# Swapping side chains on a nanobody for acetyl-coenzyme A synthetase

The target is acetyl-coenzyme A synthetase from Stegodyphus dumicola, possibly just one domain of it.

Target sequence: MQHPAVHEVAVVGAPDPLRGAKVKAYVVLQDGWEATETLVRELQQHAKRLTAPYKYPREIEFVHTLPKTFSGKVKRDILRKHAENGEGSWE

Starting nanobody, numbered sequentially along the chain: QVQLVESGGGLVQAGGSLRLSCAASGSSISFYPMGWYRQAPGKERELVAAISSSGSRTYYADSVKGRFTISRDNAKNTVYLQMNSLKPEDTAVYYCAAKDTFGPKIYWGQGTQVTVSS

The two are predicted to dock like this:
């Protein structure tokens, strides 16, 4: 997802009661951008223009950093577990 | 770096209500999952309620479900805990917390005392 507000993004599948699964994006914003619901909708619309309609992120969560290995690869297993259990595993 | 200040604690009779507020400064709470913890004397600090950075997901400890409600107001950079049907066992110091979702750090407030008399 290429957008002026986005510094980094990682996308995973997440559980969805309605569809069984949905696309969730974890977004690190560029400096000077604010995490707002308006920006969520703008990013979703931007992603719809660039990908298949069912592949755009239906859920966006803004974070300060992404979990990475020492080599700099995003740890997607951590993202998937967070997307599945974020409520009870907040700590 | 975010700084958190709780308010709204006090003495209340059993069955009463209180609303706790957590005012944030230094950063927007939009970037943080937020939570309320409590610690009674001689006990470990326990998570009472949490709300995701987007506000789309909430968590409540079983002991407070149906009685407590966490909410956030990003325009005021504030998180709330509405506490209804209070019981003596809810007596504790209540702490607001902000977590960097994938970072190791939790930012804590100073705490506010809630005392529920029978």
């Amino acid at each position: 997802m290429q957008h002026p507000a986005v510094h980094e993004v990682a996308v995973v599948g997440a559980p969805d009661p309605l569809r069984g699964a949905k696309v969730k994006a974890y977004v690190v914003l560029q400096d000077g951008w604010e995490a707002t619901e308006t920006l969520v909708r703008e990013l979703q619309q931007h992603a719809k223009r660039l990908t298949a309609p069912y592949k755009y992120p239906r859920e966006i969560e803004f974070v300060h950093t992404l979990p990475k290995t020492f080599s700099g690869k995003v740890k997607r297993d951590i993202l998937r577990k967070h997307a599945e259990n974020g409520e009870g595993s907040w700590e | 770096q975010v700084q958190l200040v709780e308010s709204g604690g006090g003495l209340v009779q059993a069955g009463g209500s209180l609303r706790l507020s957590c005012a944030a400064s230094g950063s927007s709470i939009s970037f943080y999952p937020m939570g309320w913890y409590r610690q009674a004397p001689g006990k470990e600090r326990e998570l009472v309620a949490a709300i995701s950075s987007s506000g789309s997901r909430t968590y409540y400890a079983d002991s407070v479900k149906g009685r407590f409600t966490i909410s956030r107001d990003n325009a005021k950079n504030t998180v709330y805990l509405q506490m209804n049907s209070l019981k003596p066992e809810d007596t504790a110091v209540y702490y607001c917390a902000a977590k960097d979702t994938f970072g190791p750090k939790i930012y804590w407030g100073q705490g506010t005392q809630v005392t529920v008399s029978s």

Every structure and binding outcome here is a prediction, with no experimental measurement behind it.

## The CDR2 edge and the CDR3 tip

The first mutant combines R57N and T58L in the nanobody's CDR2. R57 only grazes the target's A83, E84 and E87, and T58 grazes E87. The pair is predicted to be tolerated, with binding about unchanged. N57 brushes E87 and L58 makes no consistent contact, so there was probably little to lose here. The starting design remains the incumbent, the best design so far and the parent of the next mutant.

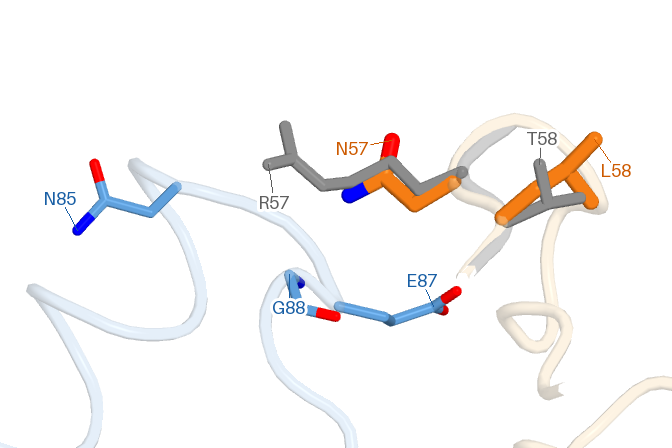
R57N and T58L near the target's N85, E87 and G88, with the old binder overlaid on the new pose and, as in every close-up, old side chains gray, new ones orange and target residues blue. Each close-up shows one of several predicted models, with close polar atoms joined by dashes; the text counts only contacts that most of the models share.

Next, T58S comes with T101F. While T58 is peripheral, T101 in CDR3 rests against the target's V63 and H82. Predicted affinity is lower, and the mutant has no reliable docked structure. A phenyl ring may be too large for the space threonine fills, though the two swaps cannot be separated.

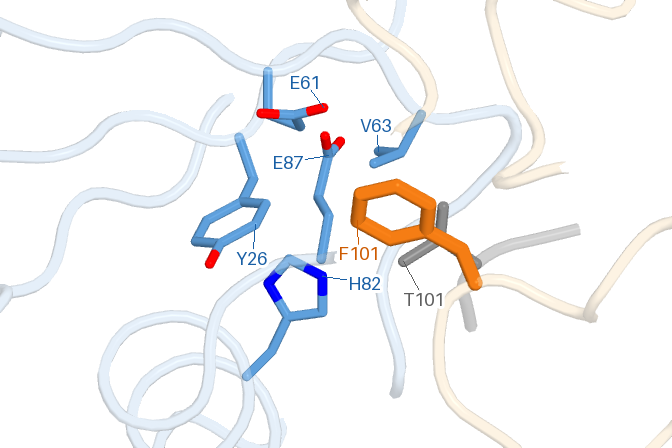
T101F with the target's Y26, E61, V63, H82 and E87.

Y59D and F102Y alter two aromatics. Y59 lies against the target's E87, and F102 sits in a largely hydrophobic pocket of Y26, V63, P67, I78, L79 and H82. This combination is predicted to impair binding, and its placement is uncertain. Either swap could be responsible: aspartate would bring negative charge toward a glutamate, and tyrosine would push a hydroxyl into greasy surroundings.

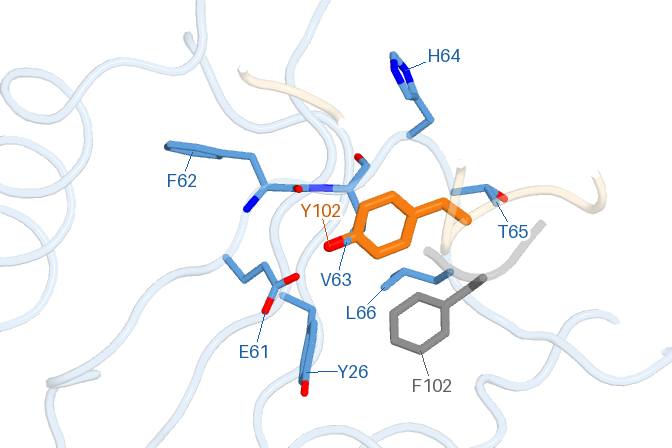
F102Y overlaid on the incumbent's pose, with the target's Y26 and E61 through L66.

## CDR1 and the surface around W90

S30W and K99Y both introduce large rings. S30 touches the target's A35 and hydrogen-bonds to its backbone, while K99 leans on the target's W90. The mutant is predicted to be damaging, and no dependable binding mode emerges. Rigid rings may fit poorly where a small serine and a flexible lysine sat.

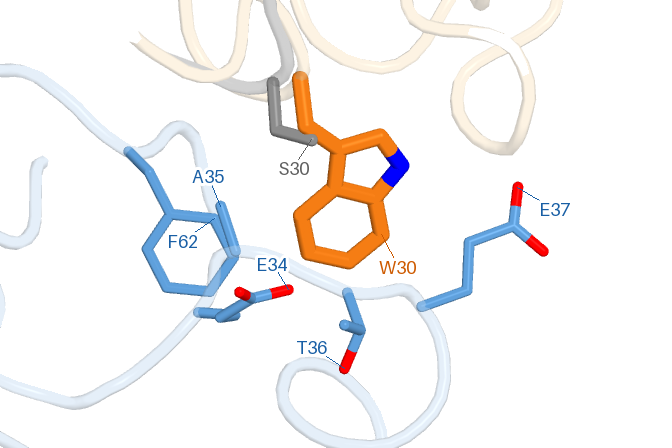
S30W overlaid on the incumbent's pose, beside the target's E34 through E37 and F62.

Another mutant pairs F31L with G35V. F31 packs against the target's H64, and the binder's G35 just reaches W90. Predicted affinity drops, with no trustworthy pose to inspect. Leucine gives up a flat aromatic face, and valine may take up room that the target's tryptophan needs.

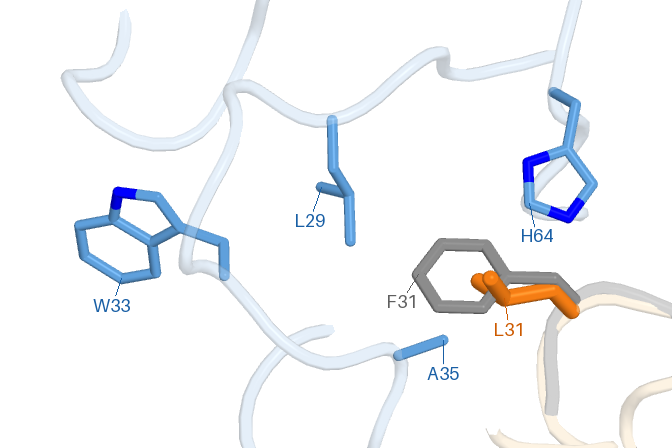
F31L overlaid on the incumbent's pose, with the target's L29, W33, A35 and H64.

P33Y and G35F both border the target's W90, which presses on P33 and lightly touches G35. Together they are predicted to impair binding, and the complex cannot be placed with confidence. As with valine at 35, crowding is a plausible explanation, although neither swap at that position is tested alone.

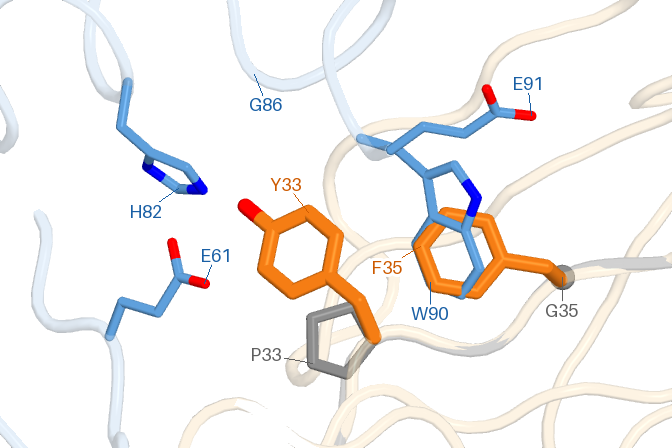
P33Y and G35F overlaid on the incumbent's pose, with the target's E61, H82, G86, W90 and E91.

S27D and S30M replace two CDR1 serines. S27 has no lasting contact, and S30 holds the backbone hydrogen bond to the target's A35. Predicted affinity is much higher, and this mutant becomes the incumbent.

D27 now hydrogen-bonds to the target's H64. M30 gives up serine's bond but stretches across A35, T36, E37 and F62. Elsewhere, the binder's P33 gains contact with E87, and its framework residue N74 hydrogen-bonds to E37. Flexible methionine may follow this surface in a way tryptophan could not, but the credit belongs to the two swaps jointly.

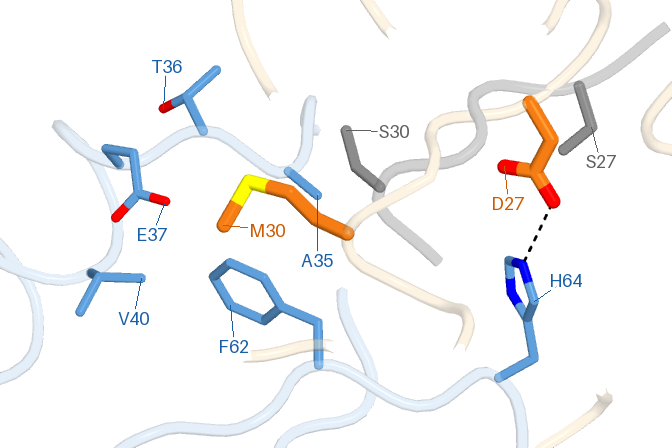
S30M and S27D with the target's A35, T36, E37, V40, F62 and H64.

## Around the target's V63 and H64

Y32I and F102L trade rings for branched side chains. In the incumbent, Y32 only skims the target's H64, while F102 still fills the pocket around Y26, I78 and L79. The mutant is predicted to be severely damaging and yields no credible pose. Leucine is hydrophobic but may underfill the pocket. Taken with the tyrosine mutant, this suggests a preference for phenylalanine, though a second swap clouds each case.

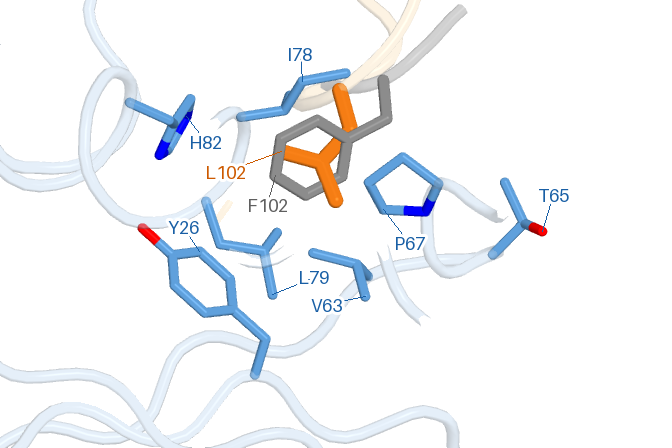
F102L among the target's Y26, V63, T65, P67, I78, L79 and H82.

Y32Q is paired with T101R, again changing the ring that skims the target's H64 and the threonine against V63 and H82. Predicted affinity falls sharply, and the docking is unresolved. Arginine, like phenylalanine, may be too big for position 101. Y32 could also help shape its own loop, a role its sparse target contact would not reveal.

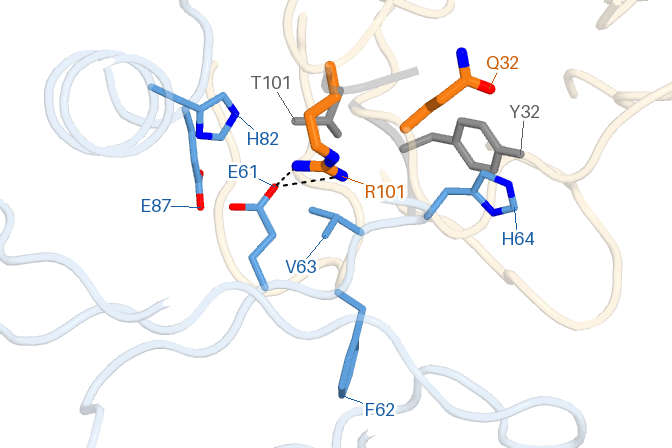
T101R and Y32Q with the target's E61 through H64, H82 and E87.

## CDR1 and CDR2 on either side of the pocket

R57N returns, this time with S28R. S28 merely brushes the target's A35, but in the current incumbent R57 hydrogen-bonds to the backbone of E84 and lies against N85. The pair is predicted to impair binding greatly, leaving no well-defined complex. Asparagine was tolerated when R57 had little to hold, but it may be too short to replace these newer contacts. The bulky arginine at 28 could equally be at fault.

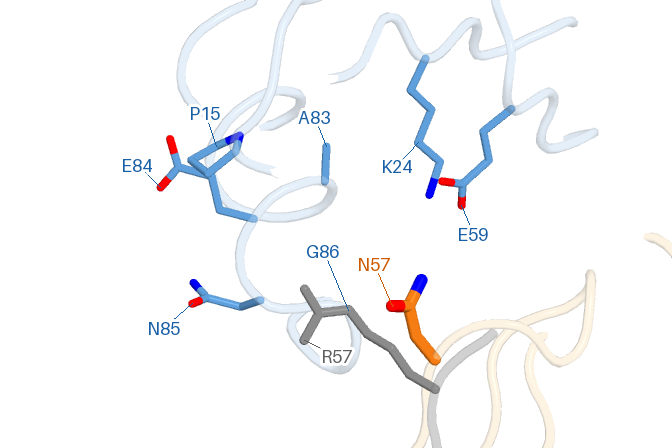
R57N near the target's K24, E59 and A83 through G86.

M30S restores the original serine, alongside F31L. M30 spans the target's A35, T36, E37 and F62, and F31 now reaches L29, A35 and F62 through H64. Predicted affinity is far lower. S30 regains its backbone bond but touches only A35, L31 loses L29 and A35, and the binder's N74 lets go of E37. A new contact between the binder's S52 and E87 evidently does not compensate. D27 is still present, so it cannot sustain the earlier gain with these smaller neighbours.

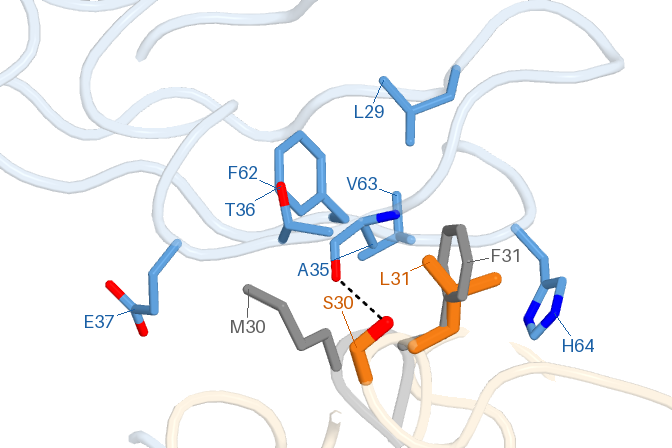
F31L and M30S with the target's L29, A35 through E37 and F62 through H64.

## The acidic strand and the loop beside W90

S54T and A97F enlarge one residue each in CDR2 and CDR3. S54 barely reaches the target's E59, and A97 makes no regular target contact. The combination is predicted to be advantageous and takes over as the incumbent.

T54 packs against the target's E61, perhaps helped by its extra methyl group. F97 has no consistent target contact in this model, but packing on W90 passes from the binder's Y37 to its Y59. The new ring may act indirectly by reshaping that surface, and the contacts do not settle which swap matters.

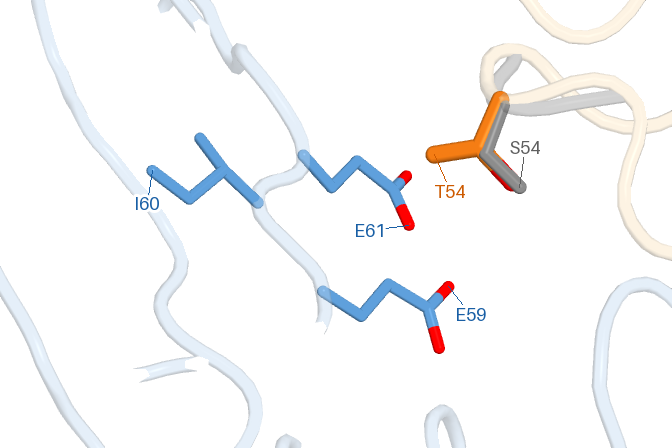
S54T beside the target's E59, I60 and E61.

F31L now appears with the reversion T54S. F31 covers the target's A35 and F62 through H64, and T54 rests on E61. Binding is predicted to be impaired. L31 loses A35, S54 returns to grazing E59, and the binder's R57 stops packing on N85. New hydrogen bonds, from the binder's S28 to the A35 backbone and from D100 to H64, do not rescue the mutant. Reduced packing is a likely cause, and it would fit every mutant carrying L31.

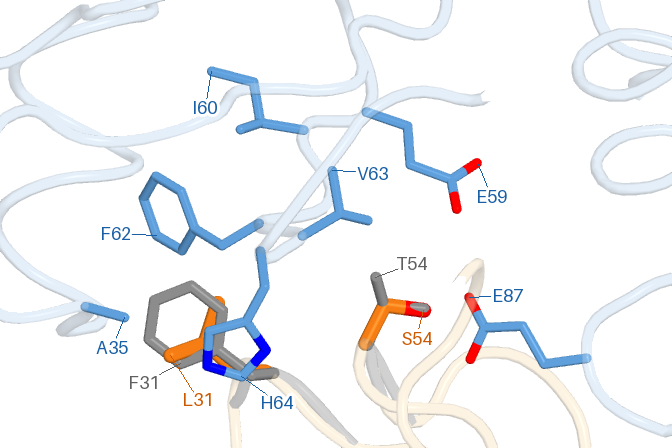
F31L and T54S with the target's A35, E59, I60, F62 through H64 and E87.

I51R and S53I both lie in CDR2. I51 has only a glancing contact with the target's W90, while S53 hydrogen-bonds to E61. The mutant is predicted to be damaging. R51 still only brushes W90, and I53 touches E61 but has no hydroxyl to offer it. The binder's T54 shifts from E61 to E59, and R57 picks up W90. Putting a nonpolar group beside a carboxylate is probably costly, and arginine may also disturb position 51, which usually faces the nanobody's core.

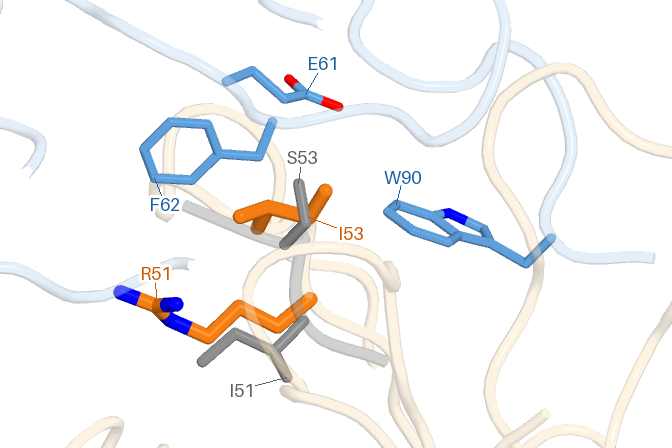
S53I and I51R with the target's E61, F62 and W90.

R57S and K99H shorten two basic side chains. R57 bonds to the backbone of the target's E84 and lies along N85 and G86, while K99 now only skims S89 and W90. Predicted affinity is lower. S57 just brushes E87 and W90, and H99 has no persistent contact. The loss of both reach and positive charge probably counts against the mutant on this acidic stretch.

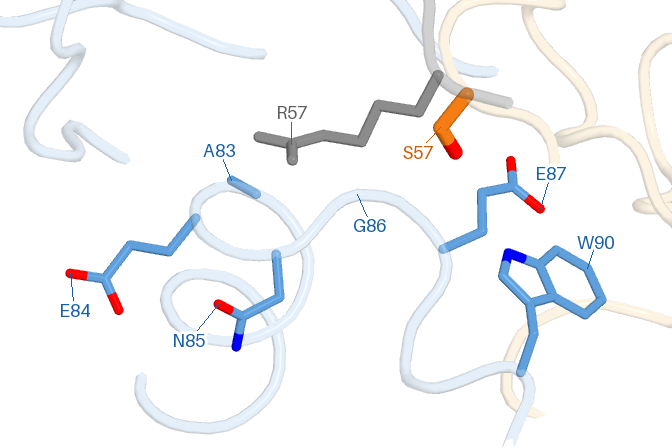
R57S with the target's A83 through E87 and W90.

K99R and D100E keep both charges while lengthening the side chains. K99 skims the target's S89 and W90, and D100 lightly touches H64. This pair is predicted to improve binding, making it the new incumbent.

R99 forms a salt bridge with the target's E87, hydrogen-bonds to its backbone and packs on W90. E100 makes no stable contact. Arginine therefore looks like the main contributor, since its broad, flat guanidinium suits both a carboxylate and an aromatic ring, but no mutant isolates it.

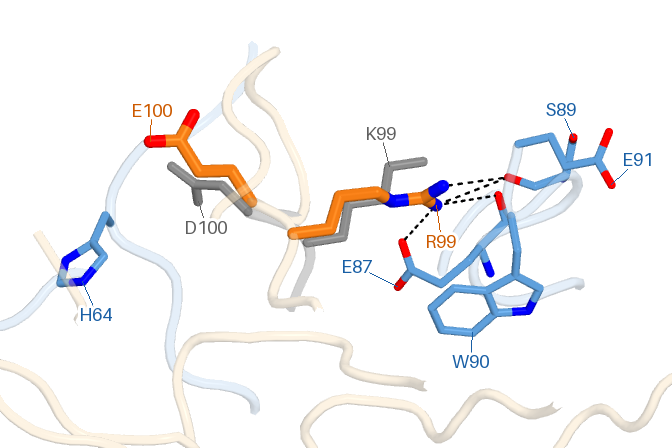
K99R and D100E with the target's H64, E87, S89, W90 and E91.

D27E comes with T54D. D27 hydrogen-bonds to the target's H64, and T54 packs against E61. Predicted affinity declines. E27 keeps the bond to H64, and D54 gains a salt bridge with the target's K24 but sits close to the negatively charged E59 and E61. That repulsion plausibly outweighs the salt bridge, along with new contacts from the binder's S28 to A35 and T101 to E61.

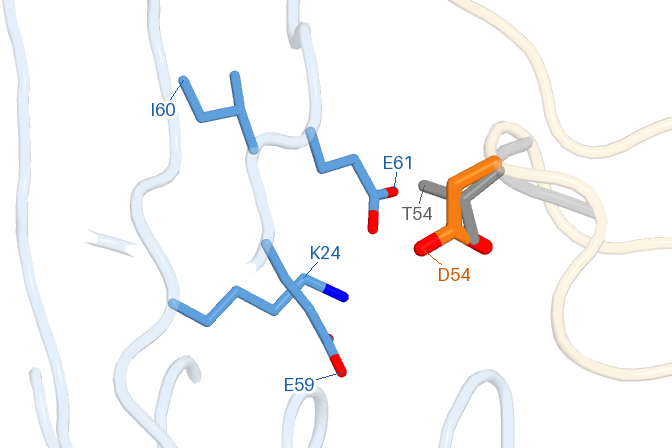
T54D with the target's K24, E59, I60 and E61.

## The assembled interface

The best design overall carries S27D, S30M, S54T, A97F, K99R and D100E. Its predicted affinity is much higher than that of the starting nanobody, and its interface is modelled with confidence.

Final sequence: QVQLVESGGGLVQAGGSLRLSCAASGDSIMFYPMGWYRQAPGKERELVAAISSTGSRTYYADSVKGRFTISRDNAKNTVYLQMNSLKPEDTAVYYCFARETFGPKIYWGQGTQVTVSS

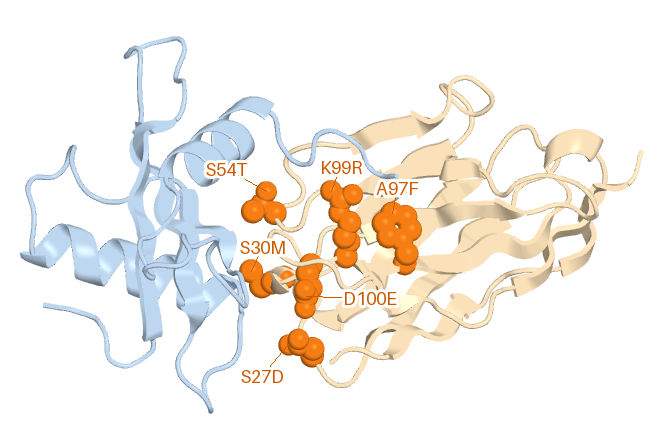
The whole final complex, with the target pale blue, the binder pale orange and the side chains that differ from the start shown as orange spheres.

Because the swaps came in pairs, the preferences at individual positions are inferences. The predictions favor a hydrophobic centre, with the binder's F102 in the pocket formed by the target's Y26, V63, P67, I78, L79 and H82, and a compact T101 beside it. In CDR1 they favor a flexible M30 and an aromatic F31 covering the surface from the target's A35 to F62 and H64, with D27 hydrogen-bonding to H64.

The target's W90 is another anchor, surrounded in the final model by the binder's P33, L47, A50, Y59, F97 and R99. The acidic loop next to it suits long, positive side chains: R57 reaches the E84 backbone and R99 pairs with E87. Beside the target's E61, the predictions favor the small, neutral hydroxyl side chains of S53 and T54.

They disfavor added bulk at binder positions 33, 35 and 101, replacement of the rings at 31, 32 and 102, and shortening of 57 or 99 where those residues reach the acidic loop. Negative charge at 54 also looks best avoided, because the target's nearby lysine comes with glutamates close at hand.